# Substitutions in a nanobody against TusA

The target is the sulfurtransferase TusA from Pseudomonadota: MYCPEPVMLLHNKIRDIAEGDLLRVIATDPSTERDIPKFCLYLGHELLETGQDGDRYVYLIKKKAET

The starting nanobody, numbered sequentially along its chain: QVQLVESGGGLVQAGDSLRLSCAASGRTISWYDLGWFRQALGKEREFVAVISFSGLKTYYTDSVKGRFTISRDNAKNTVYLQMNSLKPEDTAVYYCARLAEIDLGYGGFDNPKDYWGQGTQVTVSS

Folding the sequences together gives this model.
Amino acid sequence: MYCPEPVMLLHNKIRDIAEGDLLRVIATDPSTERDIPKFCLYLGHELLETGQDGDRYVYLIKKKAET
Amino acid sequence: QVQLVESGGGLVQAGDSLRLSCAASGRTISWYDLGWFRQALGKEREFVAVISFSGLKTYYTDSVKGRFTISRDNAKNTVYLQMNSLKPEDTAVYYCARLAEIDLGYGGFDNPKDYWGQGTQVTVSS
């Protein structure tokens, strides 16, 4: 119900892509500018790009591909 | 929904160049991050190159950096992959696709695995 609900959704859905694959993430919540980089750092995913298109925050993530 | 069709593959020798094209129809590509992916026989599909919807940001897998260049022409609704200094290990079927996408506001998840087409074969002989 309360934050960080967007990061929990991302955590759940990133399981559905293959290791090493890219995932485009769209958000409108400005807290994601702090929370998504922390998510990537702590879980070992690579944050390739951050940006903003109007009201939308855009993140490009490469899923960790260790083994 | 956007339809993506790859072309430009072929049989070449090591050191040669090829340019792949990804023609889009049904929708303009101006709002999509688009990428090239490849799958060699017996291997998993791997990301090769991605170009952002603005065209200002590009990303490459390490093995192709400096040799491959991705570009887009929104007026022609087409994305290109220029492949220089080709190596036998570049041999694969190359696919053009949208990236998997999650919209955290609406909870939507769009995994493109089911809309990859037939691709275009690139074979590099030594």

All structures and binding changes here are computed predictions, not laboratory measurements.

1. With the starting design as the baseline, F53H+I102H sharply lowers predicted affinity. No reliable pose emerges. In the original, CDR2 Phe53 rests on target Asp53, while CDR3 Ile102 sits among target Leu9, Leu10, Lys13, Leu23 and Val25. Polar histidine probably suits that greasy site poorly, though either substitution could be responsible.

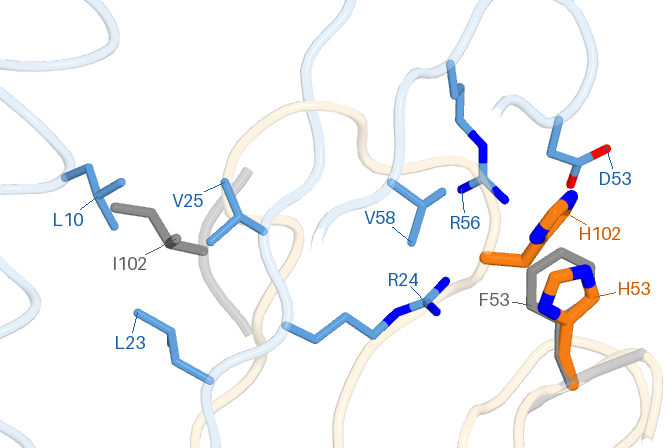
I102H+F53H laid onto the earlier pose near target Leu10, Val25 and Asp53, with old side chains gray, new ones orange and target residues blue. Only one of the repeated predictions is pictured each time, with dashes for its possible hydrogen bonds; a bond that most other predictions lack is treated as absent in the text.

2. It would seem that Y59I+E101D leaves predicted affinity far lower, again without a dependable pose. CDR2 Tyr59 originally lies against target Leu48 and Leu60, and CDR3 Glu101 forms a salt bridge with target Arg24. Both replacements are shorter, but their effects cannot be separated.

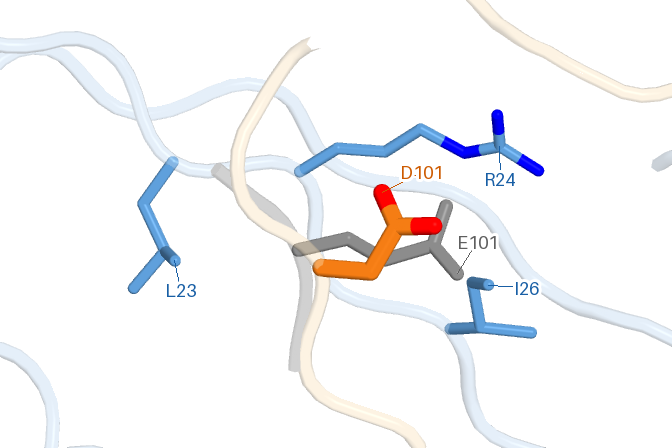
E101D beside target Leu23, Arg24 and Ile26.

3. For mutant L104I+F109L, both in CDR3, computed affinity decreases. Ile104 keeps most of leucine's contacts, trading target Leu10 for Leu9. Leu109, however, fails to hold target Lys13, Asp16 and Ile17 as phenylalanine did, and the binder's Glu101 loses its salt bridge. The starting design stays.

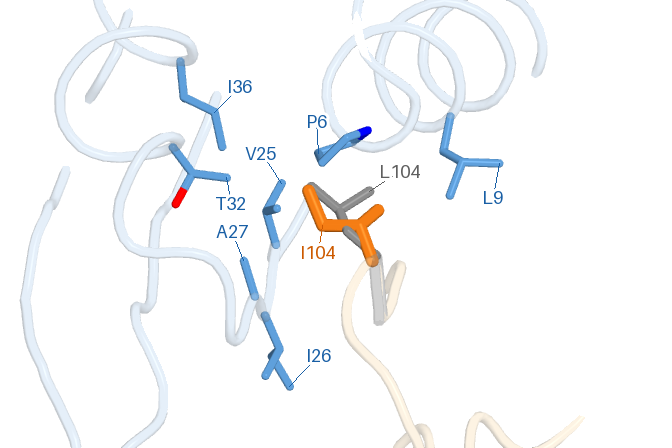
L104I among target Pro6, Leu9, Val25 and Ala27.

4. The predicted verdict on E101V+G105S is improved binding, and this becomes the working design. Val101 gives up the salt bridge but still lies against target Arg24 and Ile26, suggesting that nonpolar contact is enough here. Further along CDR3, Ser105 reaches target Thr28, and Asp110 pairs with target Lys13. Either substitution may account for the gain.

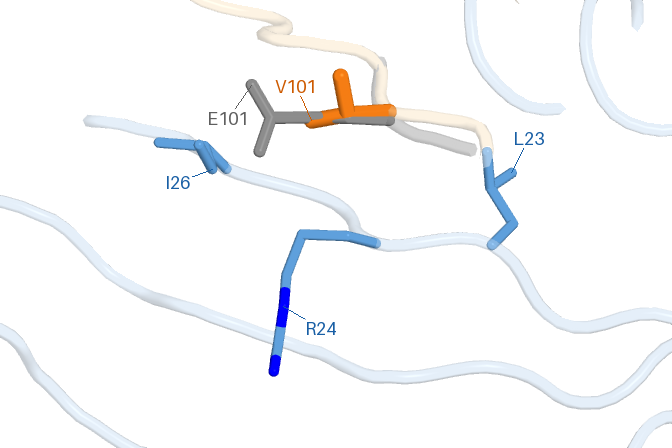
E101V beside target Leu23, Arg24 and Ile26.

5. The binder is changed by L104Y, and modelled binding is impaired. Tyrosine keeps leucine's contacts and adds hydrogen bonds to the target backbone at Pro6 and Leu10. Yet binder Ile102 slips off target Val25, and binder Ser105 off target Thr28. I infer that the ring displaces its neighbors in the loop.

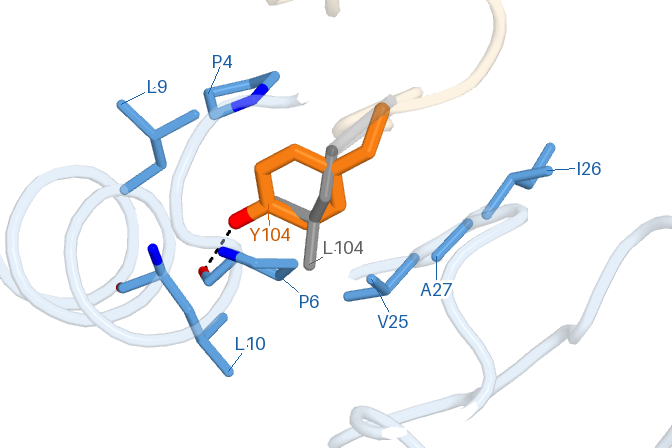
L104Y among target Pro6, Leu9, Leu10 and Val25.

6. Against the working design, I102F+P112N keeps predicted affinity near baseline and is not retained. Phe102 occupies much the same site, exchanging target Val25 for Leu10, so a larger hydrophobe appears tolerable there. Asn112, also in CDR3, makes no lasting contact where proline only grazed target Lys13.

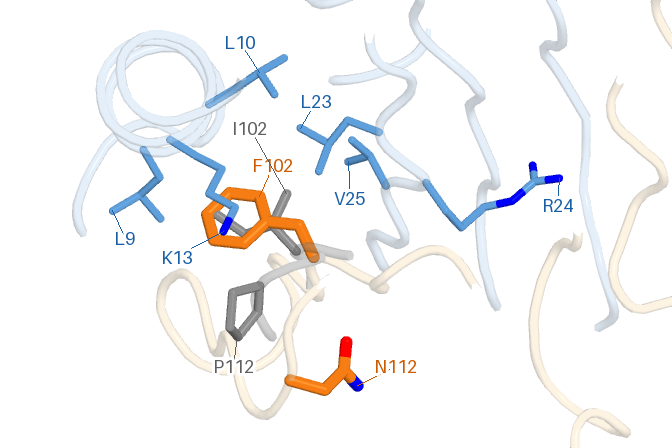
I102F+P112N with target Leu9, Leu10, Lys13 and Leu23.

7. Y59V+P112T appears to leave computed affinity higher, and both substitutions join the working design. Val59 loses tyrosine's hydrogen bond to target Glu49 but nestles against Leu48, Glu49 and Leu60. The backbone of Thr112 hydrogen-bonds to target Lys13. In the binder's framework, Phe37 gains target Leu22, and Phe47 gains target Leu48 and Lys62. A closer overall fit is plausible, but neither substitution can be credited alone.

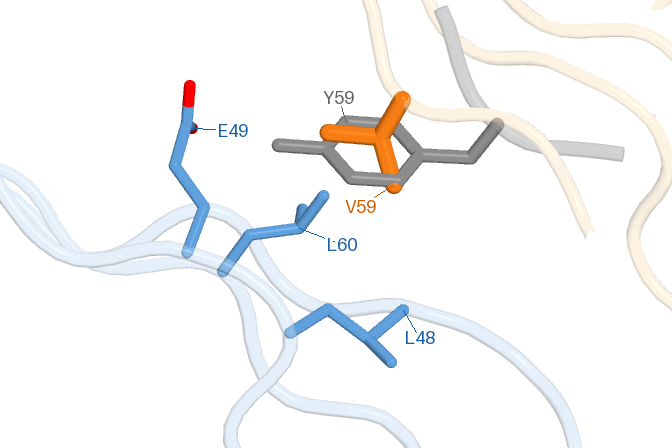
Y59V against target Leu48, Glu49 and Leu60.

8. In mutant L99Y+D103F, predicted affinity falls steeply, and no trustworthy pose remains. These CDR3 substitutions replace Leu99, which rests on target Leu22, and Asp103, which touches target Ile26 and pairs with Arg56. Crowding by either ring, or the lost charge, could be the cause.

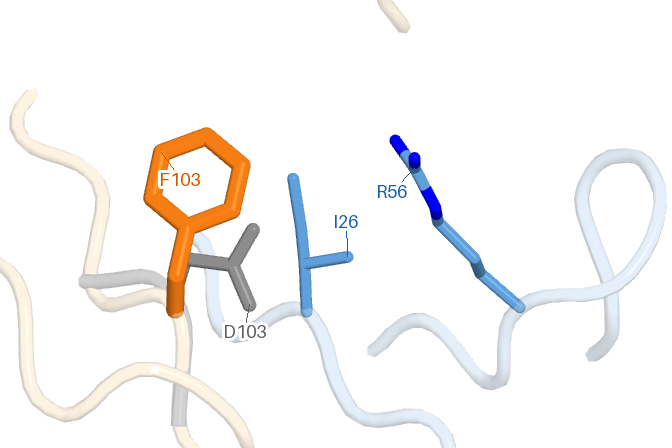
D103F near target Ile26 and Arg56.

9. For L104M, modelled binding holds steady, and leucine stays. Methionine keeps target Pro6 and Leu9 and the backbone hydrogen bond to Ile26, but lets go of Val25 and Ala27. New contacts from binder Tyr106 to target Thr28 and Asp55 may compensate. A flexible chain seems easier to accommodate here than tyrosine.

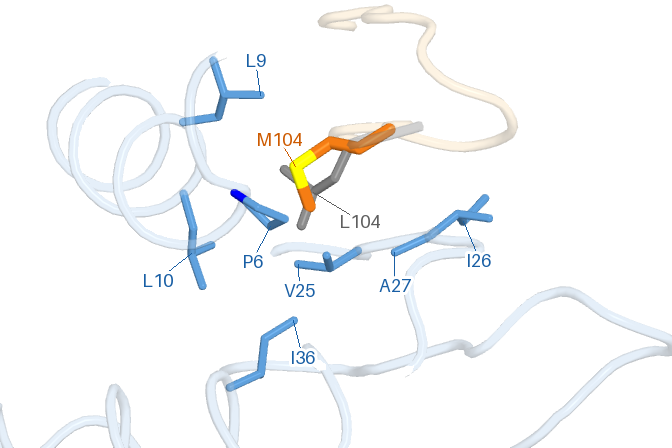
L104M among target Pro6, Leu9, Val25 and Ala27.

10. D103L brings a predicted impairment of binding. Leucine still touches target Ile26 but cannot form aspartate's salt bridge with target Arg56. A new backbone hydrogen bond from binder Leu104 to target Thr28 does not make up the difference, so an acid seems better suited to this spot beside an arginine.

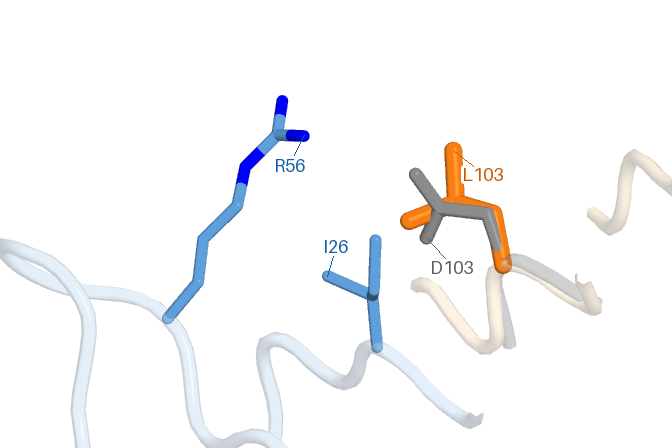
D103L near target Ile26 and Arg56.

11. Relative to the working design, S52F lowers expected affinity. CDR2 Ser52 hardly reaches target Arg24, whereas phenylalanine presses on both Arg24 and Glu49. Binder Asp33 and Lys57 lose their own packing on those respective residues, and binder Asp103 loses its salt bridge. The ring probably intrudes on established contacts.

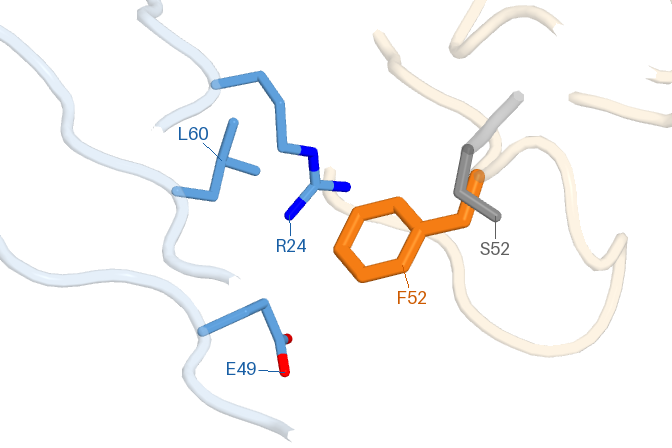
S52F with target Arg24, Glu49 and Leu60.

12. L99I seems to leave predicted affinity where it was, and is not carried forward. Isoleucine keeps target Leu22 and adds Leu23, while binder Ile102 and Leu104 reach target Leu10. This extra packing may offset the loss of the salt bridge to target Arg56 and of hydrogen bonds to target Lys13.

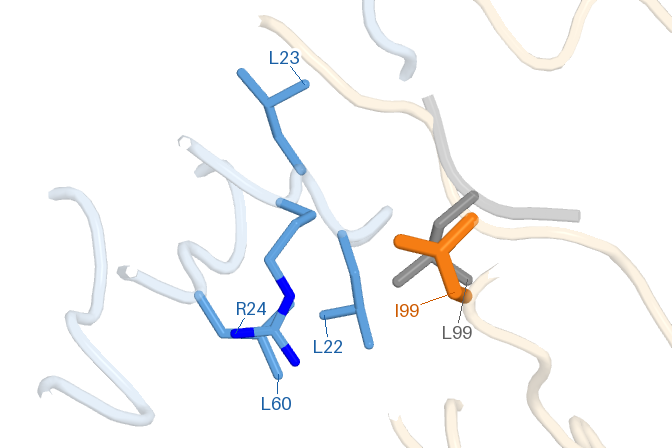
L99I beside target Leu22 and Leu23.

13. With L99S+V101Y, computed affinity drops far below the working design's. Ser99 still touches target Leu22, though with little nonpolar surface, and Tyr101 covers target Arg24 and Ile26. Binder Asp33 loses its packing on target Arg24, and binder Val59 leaves target Leu60. Either change in size could be unsettling the fit.

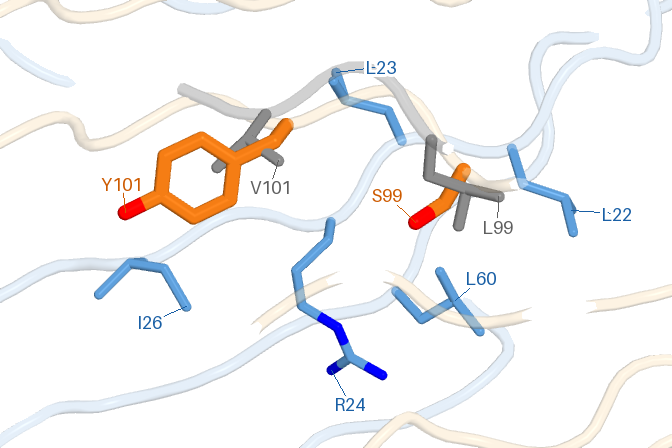
V101Y+L99S with target Leu22, Arg24 and Ile26.

14. For S105G+N111W, the predicted verdict is much worse binding. Position 105 makes only glancing contact before and after. CDR3 Asn111 packs against and hydrogen-bonds to target Lys13, whereas tryptophan offers only a backbone bond. Framework Arg45 and Trp116 of the binder also lose target Asp21. The bulky ring is a suspect, but so is glycine's flexibility.

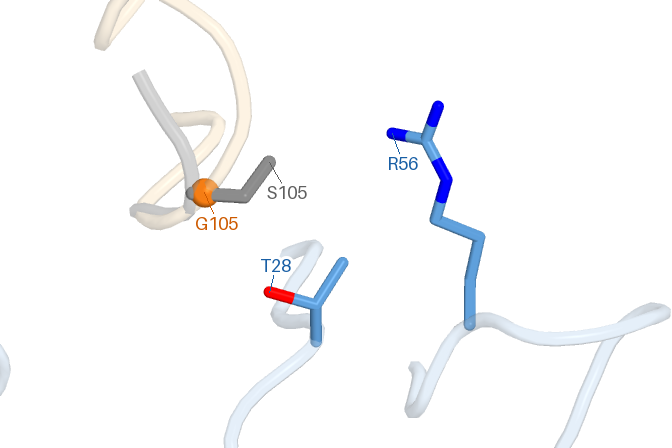
S105G near target Thr28 and Arg56.

15. The binder takes D33E+A100E, and a large predicted impairment follows. In CDR1, Glu33 keeps the salt bridge to target Arg24 but loses aspartate's packing. In CDR3, Glu100 keeps alanine's backbone bond, touches target Ile17 and pairs with Lys13, while binder Asn111 and Thr112 lose their bonds to that lysine. These contacts do not readily explain so large a drop.

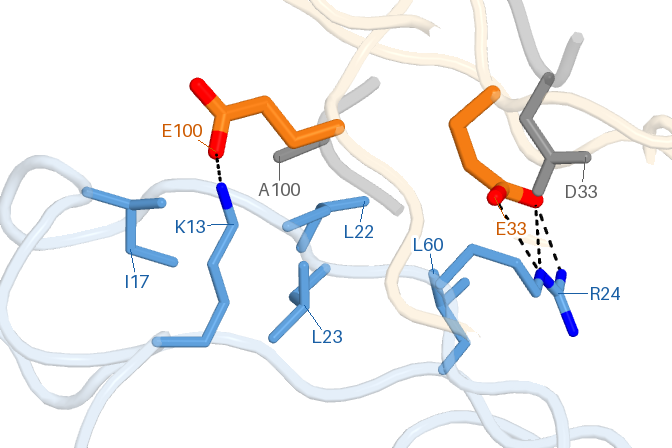
A100E+D33E with target Lys13, Ile17 and Arg24.

16. I102E+L104F takes predicted affinity far below baseline, leaving no credible pose. Binder Ile102 and Leu104 together cover target Pro6, Leu9, Leu23, Val25 and Ala27. Burying a carboxylate there should be costly, and a ring at 104 may crowd the loop as tyrosine seemed to.

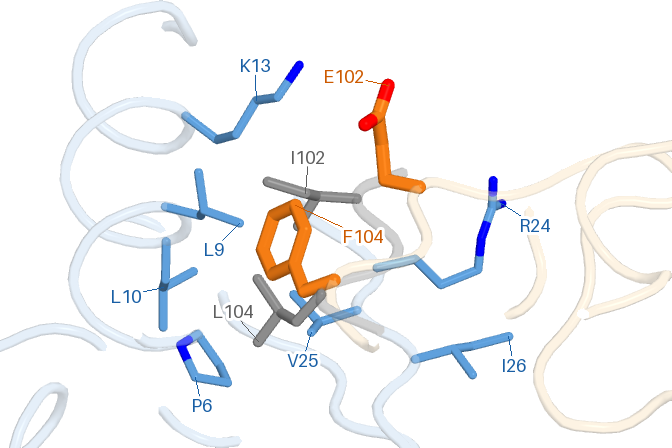
L104F+I102E among target Pro6, Leu9, Lys13 and Val25.

17. G108A would seem to leave modelled affinity unchanged, so glycine stays. This CDR3 position only brushes target Leu9, and alanine finds no stable partner. Elsewhere, packing gained on target Leu10, Ile26 and Leu60 may balance polar contacts lost at Lys13 and Asp21.

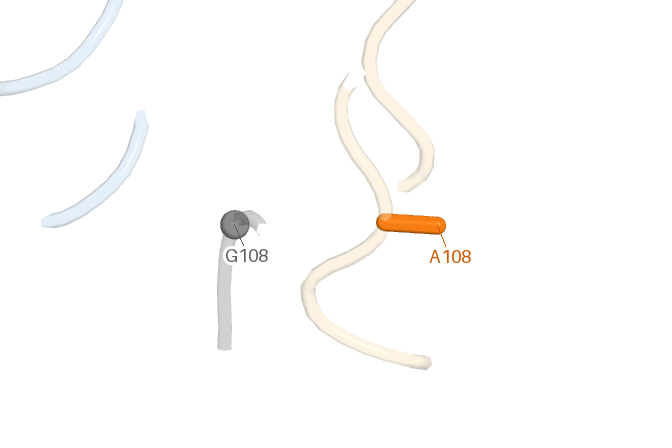
G108A, with the old binder laid onto the new pose and no target residue near enough to draw.

18. In mutant K57R, predicted affinity increases, and the substitution is kept. CDR2 Lys57 simply lies against target Glu49. Arginine forms salt bridges with target Glu49 and Asp53, hydrogen-bonds to the backbone of Gln52, and packs on Gly51 and Val58. Since the charge is unchanged, the gain likely comes from the reach and broad hydrogen-bonding edge of the guanidinium group.

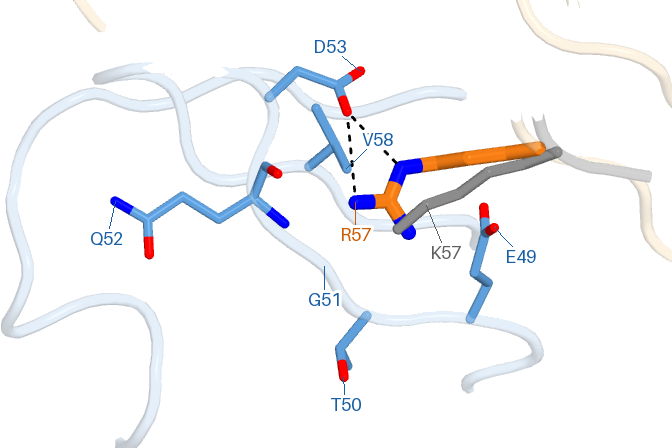
K57R among target Glu49, Gly51, Gln52, Asp53 and Val58.

The best design carries K57R+Y59V+E101V+G105S+P112T. It is predicted to bind far better than the start, with a confidently modelled interface.

Its sequence is: QVQLVESGGGLVQAGDSLRLSCAASGRTISWYDLGWFRQALGKEREFVAVISFSGLRTVYTDSVKGRFTISRDNAKNTVYLQMNSLKPEDTAVYYCARLAVIDLSYGGFDNTKDYWGQGTQVTVSS

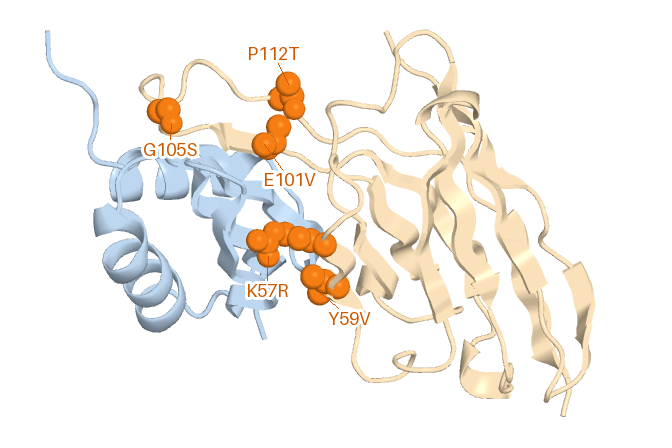
The final complex, with the target pale blue, the binder pale orange and the side chains that differ from the start as orange spheres.

The predictions favor a CDR3 laid along the target's strand, with the backbones of binder residues 100, 102 and 104 hydrogen-bonded to target Arg24 and Ile26. The nonpolar patch around target Leu9 and Val25 appears to want a hydrophobe at 102, isoleucine or perhaps phenylalanine, and leucine or methionine at 104. Leucine or isoleucine at 99 covers target Leu22, helped by framework Phe37 and Phe47.

Around this core, the models favor arginine at binder position 57, facing target Glu49 and Asp53, and aspartate at 33, facing target Arg24. Aspartate also beats leucine at 103, although its bridge to target Arg56 is absent from the final model. Valines at 59 and 101, serine at 105 and threonine at 112 belong to favorable pairs, so their individual value is uncertain.

The predictions argue against phenylalanine at 52 and tyrosine at 104. Less firmly, because the evidence comes from double mutants, they disfavor polar or charged residues at 102, serine or tyrosine at 99, and longer acids at 33 and 100. An added contact seems to help only when the neighboring ones can still fit.